A site rich in arginine and lysine poses a mixed chemical problem, since these side chains are charged at the tip but hydrocarbon along the stem. On the DUF488 domain-containing protein from Bacilli, they shared a stretch of loops and helices with a valine and two tryptophans, so a binder had to accommodate charge and nonpolar surface side by side. The structures here were predictions, and every judgment of binding was drawn from them without any measurement.

Target sequence: MTIEIQRIYENNQSEGTRILVDRVWPRGISKEDANLDFWLKELAPTTELRKWFNHDPKLYAAFKEKYAKELRDNESQKEAFEKLKSIISNTENDVILLFAAKDEQHNQAVVLQDLLN

Starting 72-residue minibinder: QRKFKSEEEKQAAMEKEFKEQMDLFMFEFDNEIYGDPEFVLSPKEKEEFRAREYRIQHAQERAEFEEEYRQQ

This is the structural model for those sequences.
Amino acid sequence: MTIEIQRIYENNQSEGTRILVDRVWPRGISKEDANLDFWLKELAPTTELRKWFNHDPKLYAAFKEKYAKELRDNESQKEAFEKLKSIISNTENDVILLFAAKDEQHNQAVVLQDLLN
Amino acid sequence: QRKFKSEEEKQAAMEKEFKEQMDLFMFEFDNEIYGDPEFVLSPKEKEEFRAREYRIQHAQERAEFEEEYRQQ
Repeated sequence: MTIEIQRIYENNQSEGTRILVDRVWPRGISKEDANLDFWLKELAPTTELRKWFNHDPKLYAAFKEKYAKELRDNESQKEAFEKLKSIISNTENDVILLFAAKDEQHNQAVVLQDLLN
Repeated sequence: QRKFKSEEEKQAAMEKEFKEQMDLFMFEFDNEIYGDPEFVLSPKEKEEFRAREYRIQHAQERAEFEEEYRQQ
């Protein structure tokens, strides 16, 4: 079992347990087409942190620290992170963390993948 | 799961969460459409597209939020 990340708009959907980790639903894709197993919106960075970061590569190192701190300190995000770990431990499939951002290197899914490895 | 002391508190919580969800949706939309040099539309066309997407998303999200809160 591996933990992969993929942009949700990718036409060639990776097989496995598909988990969306954005707080809002991505524009222009139906729930049927997304083919999700889980949408863990409470796991996503807070709205304030998302807006501050806005995928600016210069802020990414600070974003990683701030997001990891949210996951430790914020009860709803901590609970969602525990749920993510539980899903991972209960599936025999690969886990696919899905995100909408165009920047595939500087986003919350990459941070989550790093924390879980 | 949140517990509410009254239907008024429940309704207020729903309205707050819905507004926050729509605000973040429009933030993401603006970044995609206004921040992408490959997305070429006139300023008027972008405003019209934005208004259309807001109305579509608003109607869809509103219905889902009302159903979710009705069952709490």

At the start, the binder's first helix made most of the contacts, with one salt bridge added by the following loop and another by the second helix. Each mutant was built from, and compared with, the best design so far, called the reference.

The swap E28D, in the first helix, reduced predicted binding. Binder E28 had formed a salt bridge with target R50, whereas the mutant could not be placed reliably on the target. Aspartate keeps the charge but is one methylene shorter, which suggested that reach mattered here.

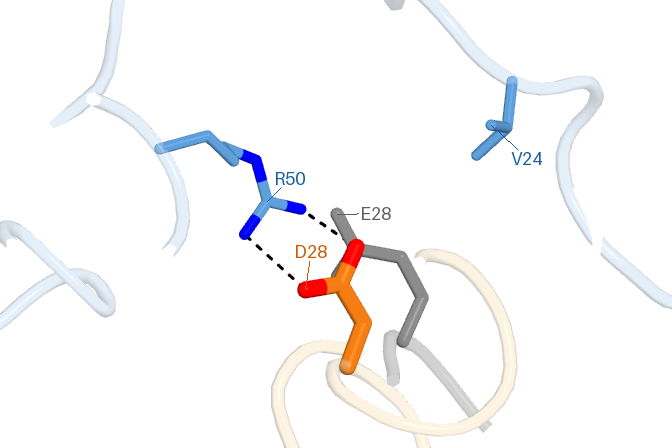
E28D is shown with target V24 and R50, with the old side chain gray, the new one orange and target residues blue. Here and below, any dashes link polar atoms that lie close in one sampled model; the text follows the consensus of the predictions, so the two can differ.

Combining Q21H in the first helix with E64M in the second improved predicted binding. Binder Q21 had rested on target V24, while the histidine lay against target R23 and K41 and hydrogen-bonded to the R23 backbone. At binder position 64, a salt bridge to target K31 gave way to packing against K31 and W25, whose indole ring suits a flexible, nonpolar methionine. Binder E17 also gained a salt bridge to target K41, and binder E61 gained packing and a backbone hydrogen bond with target W25. Neither swap could be credited alone, and both entered the reference.

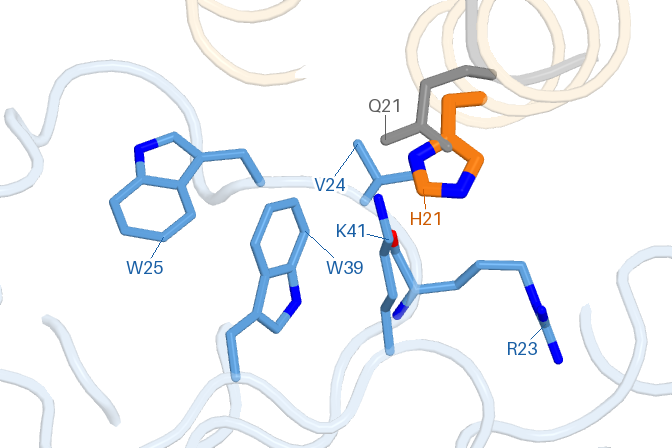
Q21H is shown with target R23, V24, W25, W39 and K41.

With F29L, in the first helix, predicted binding improved, and the swap was carried forward. Phenylalanine and leucine both leaned on target R27, while binder E17 lost its salt bridge and binder E61 its packing. Leucine may have fitted the arginine stem more comfortably, but the contacts did not explain the gain.

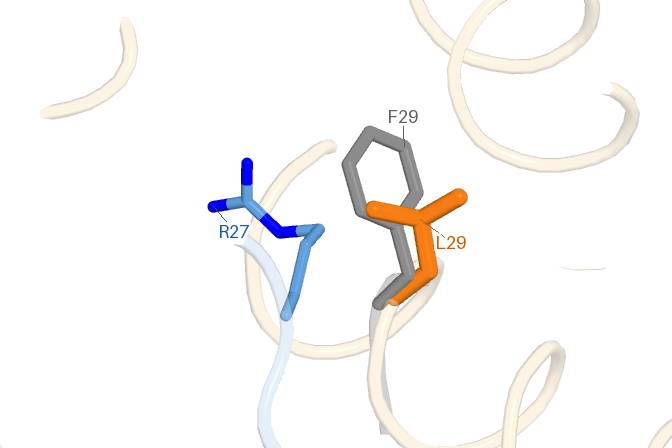
F29L is shown beside target R27.

E17N, earlier in the same helix, left predicted binding essentially unchanged. Binder E17 had sat near the like charge of target E42, and asparagine made no lasting contact. Removing that possible repulsion brought no evident benefit, so the reference kept glutamate.

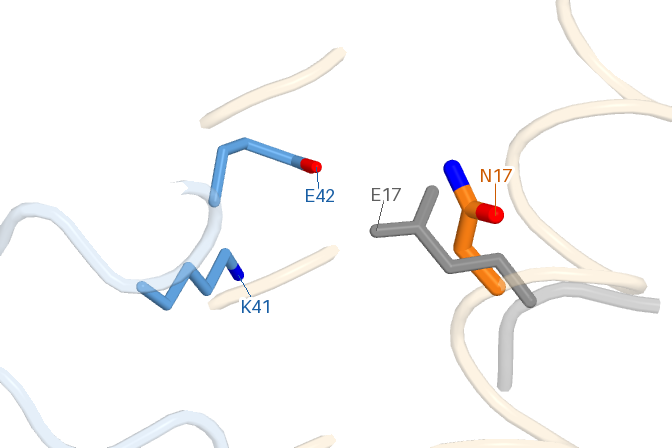
E17N is shown with target K41 and E42.

Shortening the same side chain through E17D made little difference to predicted binding, and the swap was not kept. The aspartate had no persistent target partner, again suggesting that the glutamate's closeness to target E42 cost little.

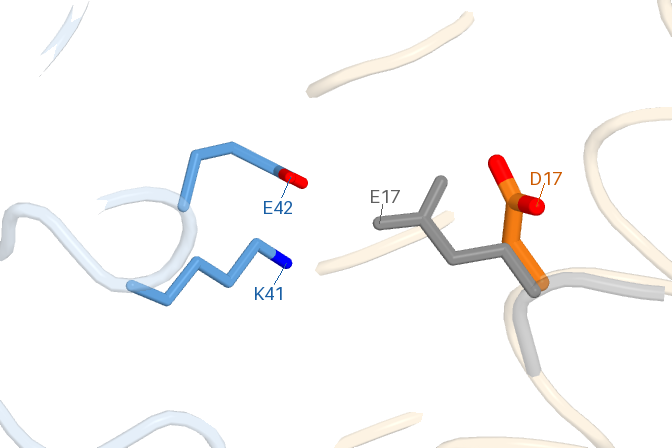
E17D is shown with target K41 and E42.

For the first-helix mutant F25W, predicted binding was about unchanged. Phenylalanine had lain against target R27, and the larger tryptophan kept that contact, reached target V24 and hydrogen-bonded to the backbone of target W25. Binder E38 also paired with target K102. However, binder H21 lost its hold on target R23, and binder M64 left target W25. Gains and losses may have cancelled, and the reference stood.

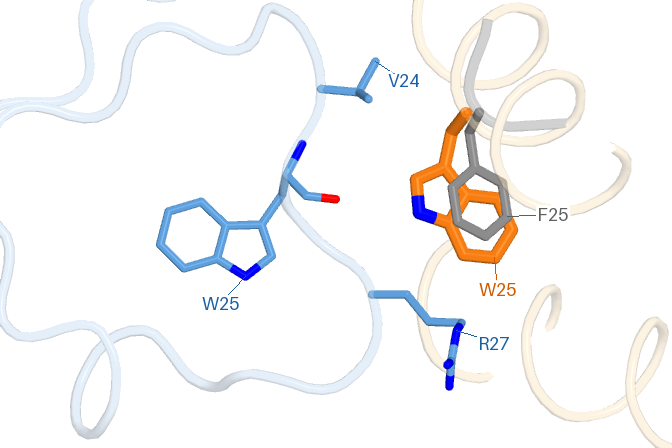
The binder's F25W swap is shown with target V24, W25 and R27.

Together, E17W and M64Y, one in each helix, left predicted binding much as it was. The new tryptophan lay on target K41 and removed the charge near target E42, while tyrosine covered the same target residues as methionine did in the reference: W25, K31 and W39. Binder H21, Q57 and E61 lost hydrogen bonds to the target backbone, perhaps offsetting the added packing. Neither swap was retained.

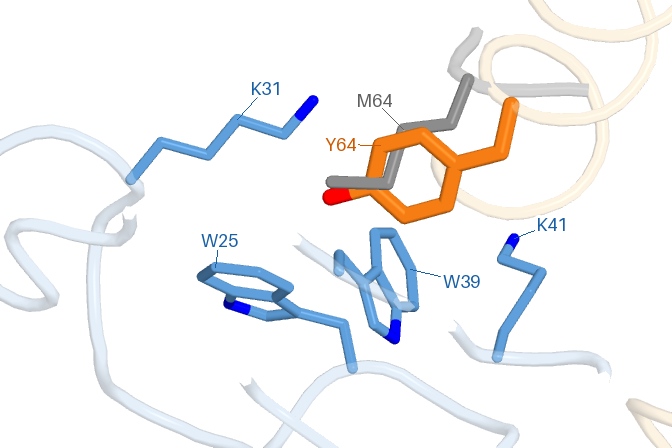
M64Y is shown with target W25, K31, W39 and K41.

L29E, in the first helix, sharply reduced predicted binding. Leucine had packed against target R27, and the mutant yielded no dependable model of the complex. Although glutamate can pair with arginine, this position apparently needed a nonpolar partner for the stem, which leucine or phenylalanine could supply.

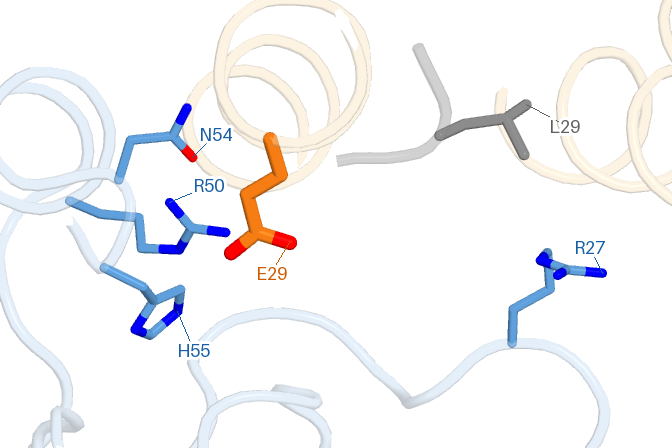
L29E is laid onto the reference pose, with target R27, R50, N54 and H55.

In the first-helix double mutant E17R and E20D, predicted binding was greatly reduced. Binder E17 had been near target E42, and binder E20 had only grazed target T47. The mutant's position on the target was uncertain. A positive charge near target K41 may have been unfavorable, but the effects of the two swaps could not be separated.

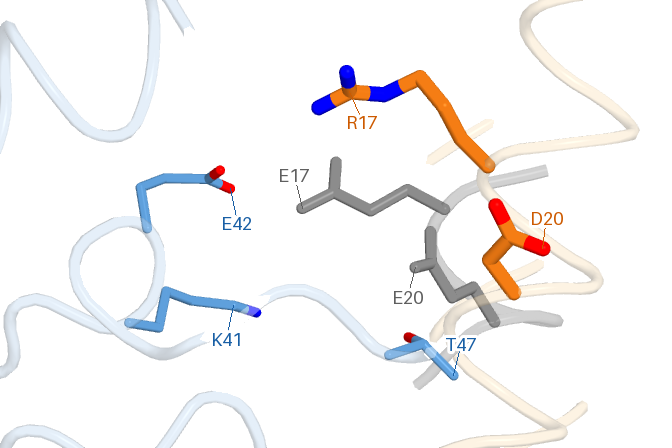
E17R and E20D are shown with target K41, E42 and T47.

Adding a hydroxyl through F27Y, also in the first helix, strongly reduced predicted binding. The phenylalanine ring had nestled against target K51 and N54, and no trustworthy arrangement emerged with tyrosine. The hydroxyl may have lacked room or a hydrogen-bonding partner.

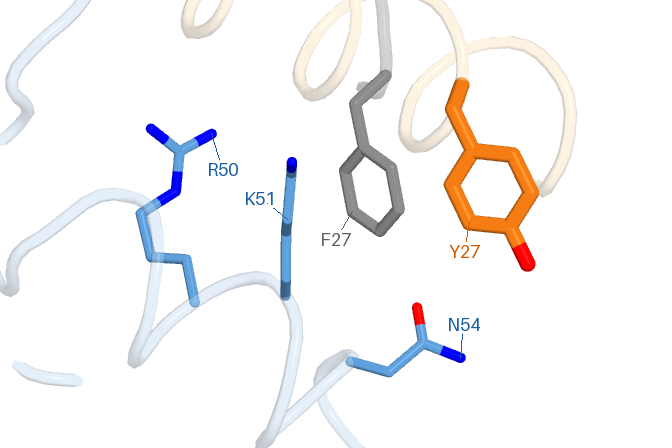
F27Y is shown with target R50, K51 and N54.

The loop swap D36R brought a large reduction in predicted binding. Binder D36 had formed a salt bridge with target K102, and the mutant could not be positioned with confidence. Reversing the charge probably turned an attraction into a repulsion.

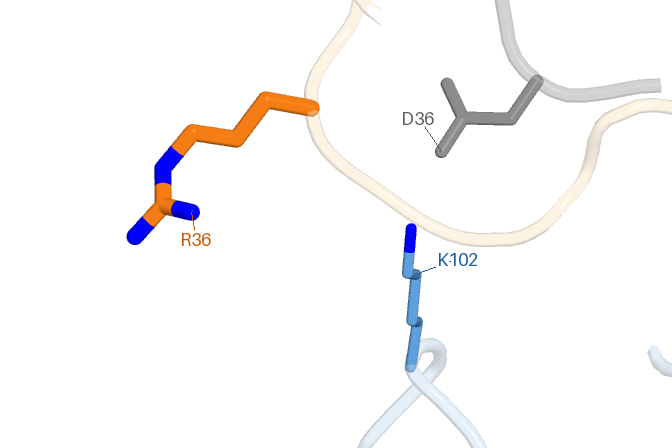
D36R is laid onto the reference pose beside target K102.

With H21Y, in the first helix, predicted binding was reduced. Histidine had touched target R23, V24 and K41 and hydrogen-bonded to the R23 backbone. Tyrosine kept only V24 of these and bonded instead to the backbone of target W25. The binder shifted, bringing its F27 onto target R50 but breaking the contacts of its F25 and E32 with target R27. The longer ring may not have fitted the earlier arrangement.

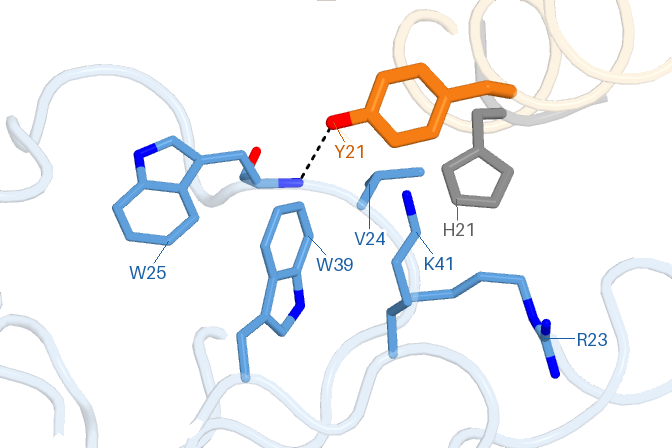
H21Y is shown with target R23, V24, W25, W39 and K41.

The first-helix swap E17K reduced predicted binding severely. Lysine might have paired with target E42, which the glutamate had faced, yet no reliable complex resulted. Because acidic and neutral residues were tolerated here while both mutants with basic ones fared poorly, repulsion from target K41 or the broadly positive site was a plausible cause.

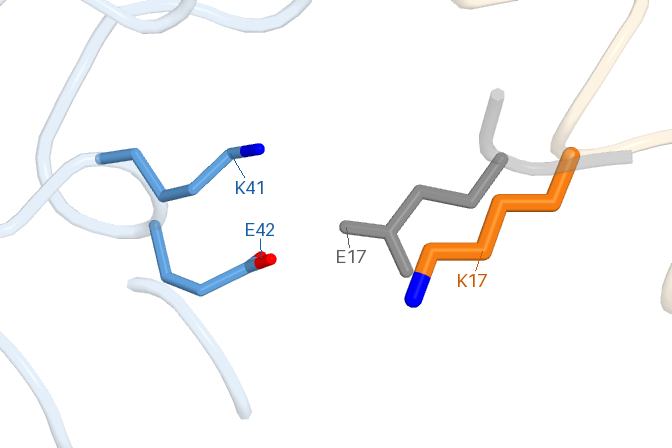
E17K is shown with target K41 and E42.

F25E, in the same helix, greatly reduced predicted binding. The ring that had covered target R27 was gone, and the binder's placement became doubtful. Since tryptophan had been tolerated, a broad ring face seemed to matter more here than an opposite charge.

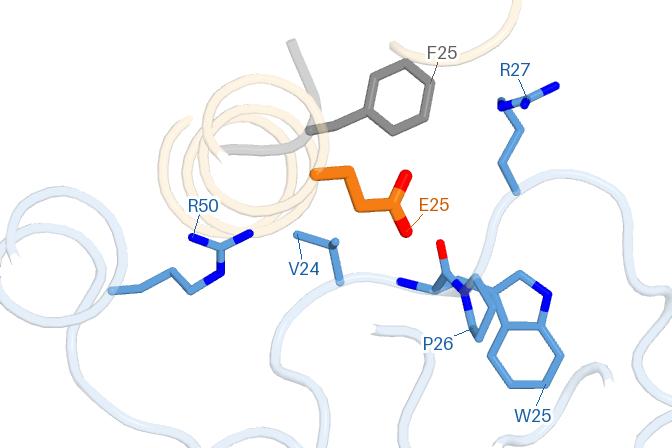
F25E is laid onto the reference pose, with target V24, W25, P26, R27 and R50.

For the loop mutant E38N, the reduction in predicted binding was large. Binder E38 had no consistent target contact in the reference, and the mutant gave no credible complex, so the contacts offered no explanation. An effect on loop shape or overall charge remained possible.

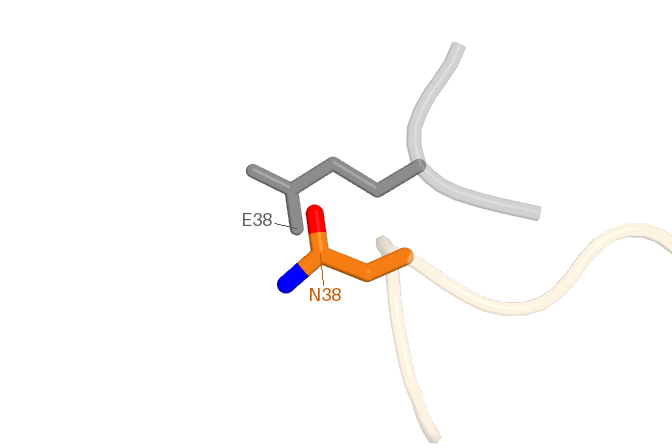
E38N is shown with no target residue close enough to be drawn.

F49L, in the second helix, sharply reduced predicted binding. Binder F49 had pressed against target R27, and with leucine the docking was unresolved. A flat aromatic ring can stack on arginine's guanidinium group, a role that leucine presumably could not fill.

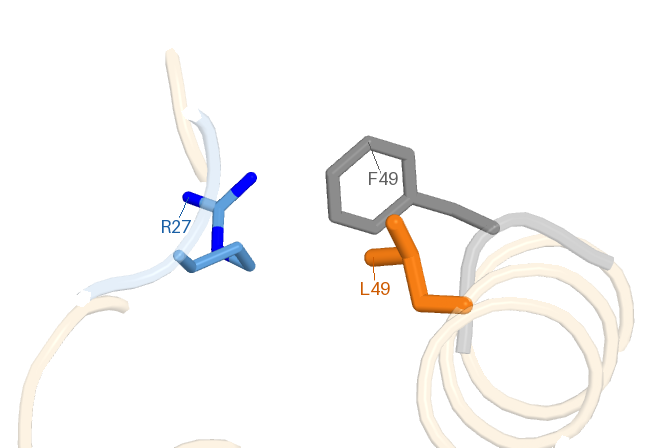
F49L is laid onto the reference pose beside target R27.

E61M, further along the second helix, greatly improved predicted binding. Glutamate had hydrogen-bonded to the backbone of target W25, whereas methionine settled against target W25 and W39. A nonpolar chain probably suited these indole rings better than a carboxylate, which is costly to remove from water. Binder E17 regained its salt bridge to target K41, and binder L24 and E28 reached target K51 and V24, respectively. Meanwhile binder H21 left target R23, and binder M64 left target K31. This mutant became the reference.

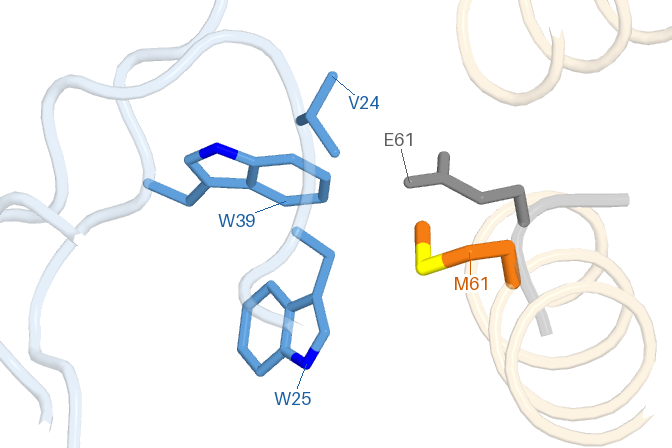
E61M is shown with target V24, W25 and W39.

On that background, the first-helix swap F25I strongly reduced predicted binding. Phenylalanine had spanned target V24 and R27, but isoleucine reached only V24. Binder L29 and Q57 gained packing on target R27 as binder E53 lost it. Binder E28 also left target V24, and binder Q57 lost its hydrogen bond to the target W25 backbone. The result again pointed to a need for an aromatic ring.

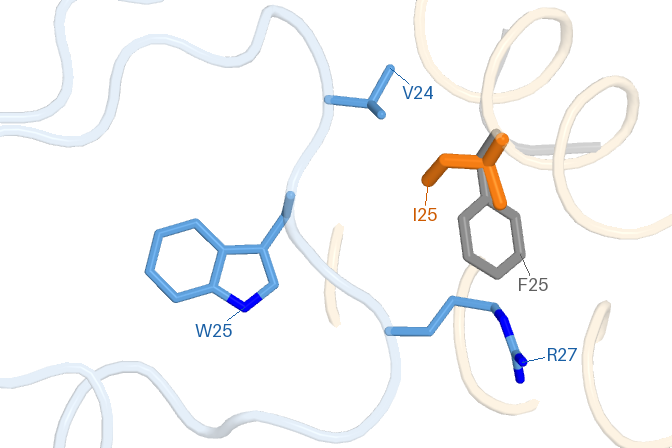
F25I is shown with target V24, W25 and R27.

The best design overall carried Q21H, F29L, E61M and E64M, and its predicted binding was greatly improved over the start, with a confidently modelled interface.

Final sequence: QRKFKSEEEKQAAMEKEFKEHMDLFMFELDNEIYGDPEFVLSPKEKEEFRAREYRIQHAQMRAMFEEEYRQQ

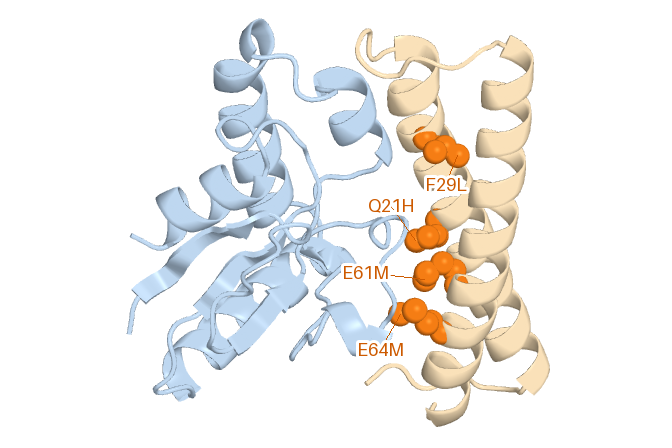
The whole final complex is shown with the target pale blue, the binder pale orange and the side chains that differ from the start as orange spheres.

The predictions favored a binder that combined nonpolar packing with well-placed acids. Against target W25 and W39, they favored methionine at binder position 61, with methionine or possibly tyrosine at 64. Around target R27, they favored aromatic rings at binder positions 25 and 49 and leucine at 29. Binder positions 21 and 27 did better with histidine and phenylalanine, respectively, than with tyrosine. The preferred acids were a full-length glutamate at binder position 28 for target R50, aspartate at 36 for target K102 and, for unclear reasons, glutamate at 38. Binder L24, N31, E32, E53, Q57, Q60, F65 and E68 completed the modelled interface but were not varied. The changes to avoid were positive charge at binder positions 17 and 36, aliphatic replacements for the rings at 25 and 49, and acids at 25 or 29, even with a target arginine close by.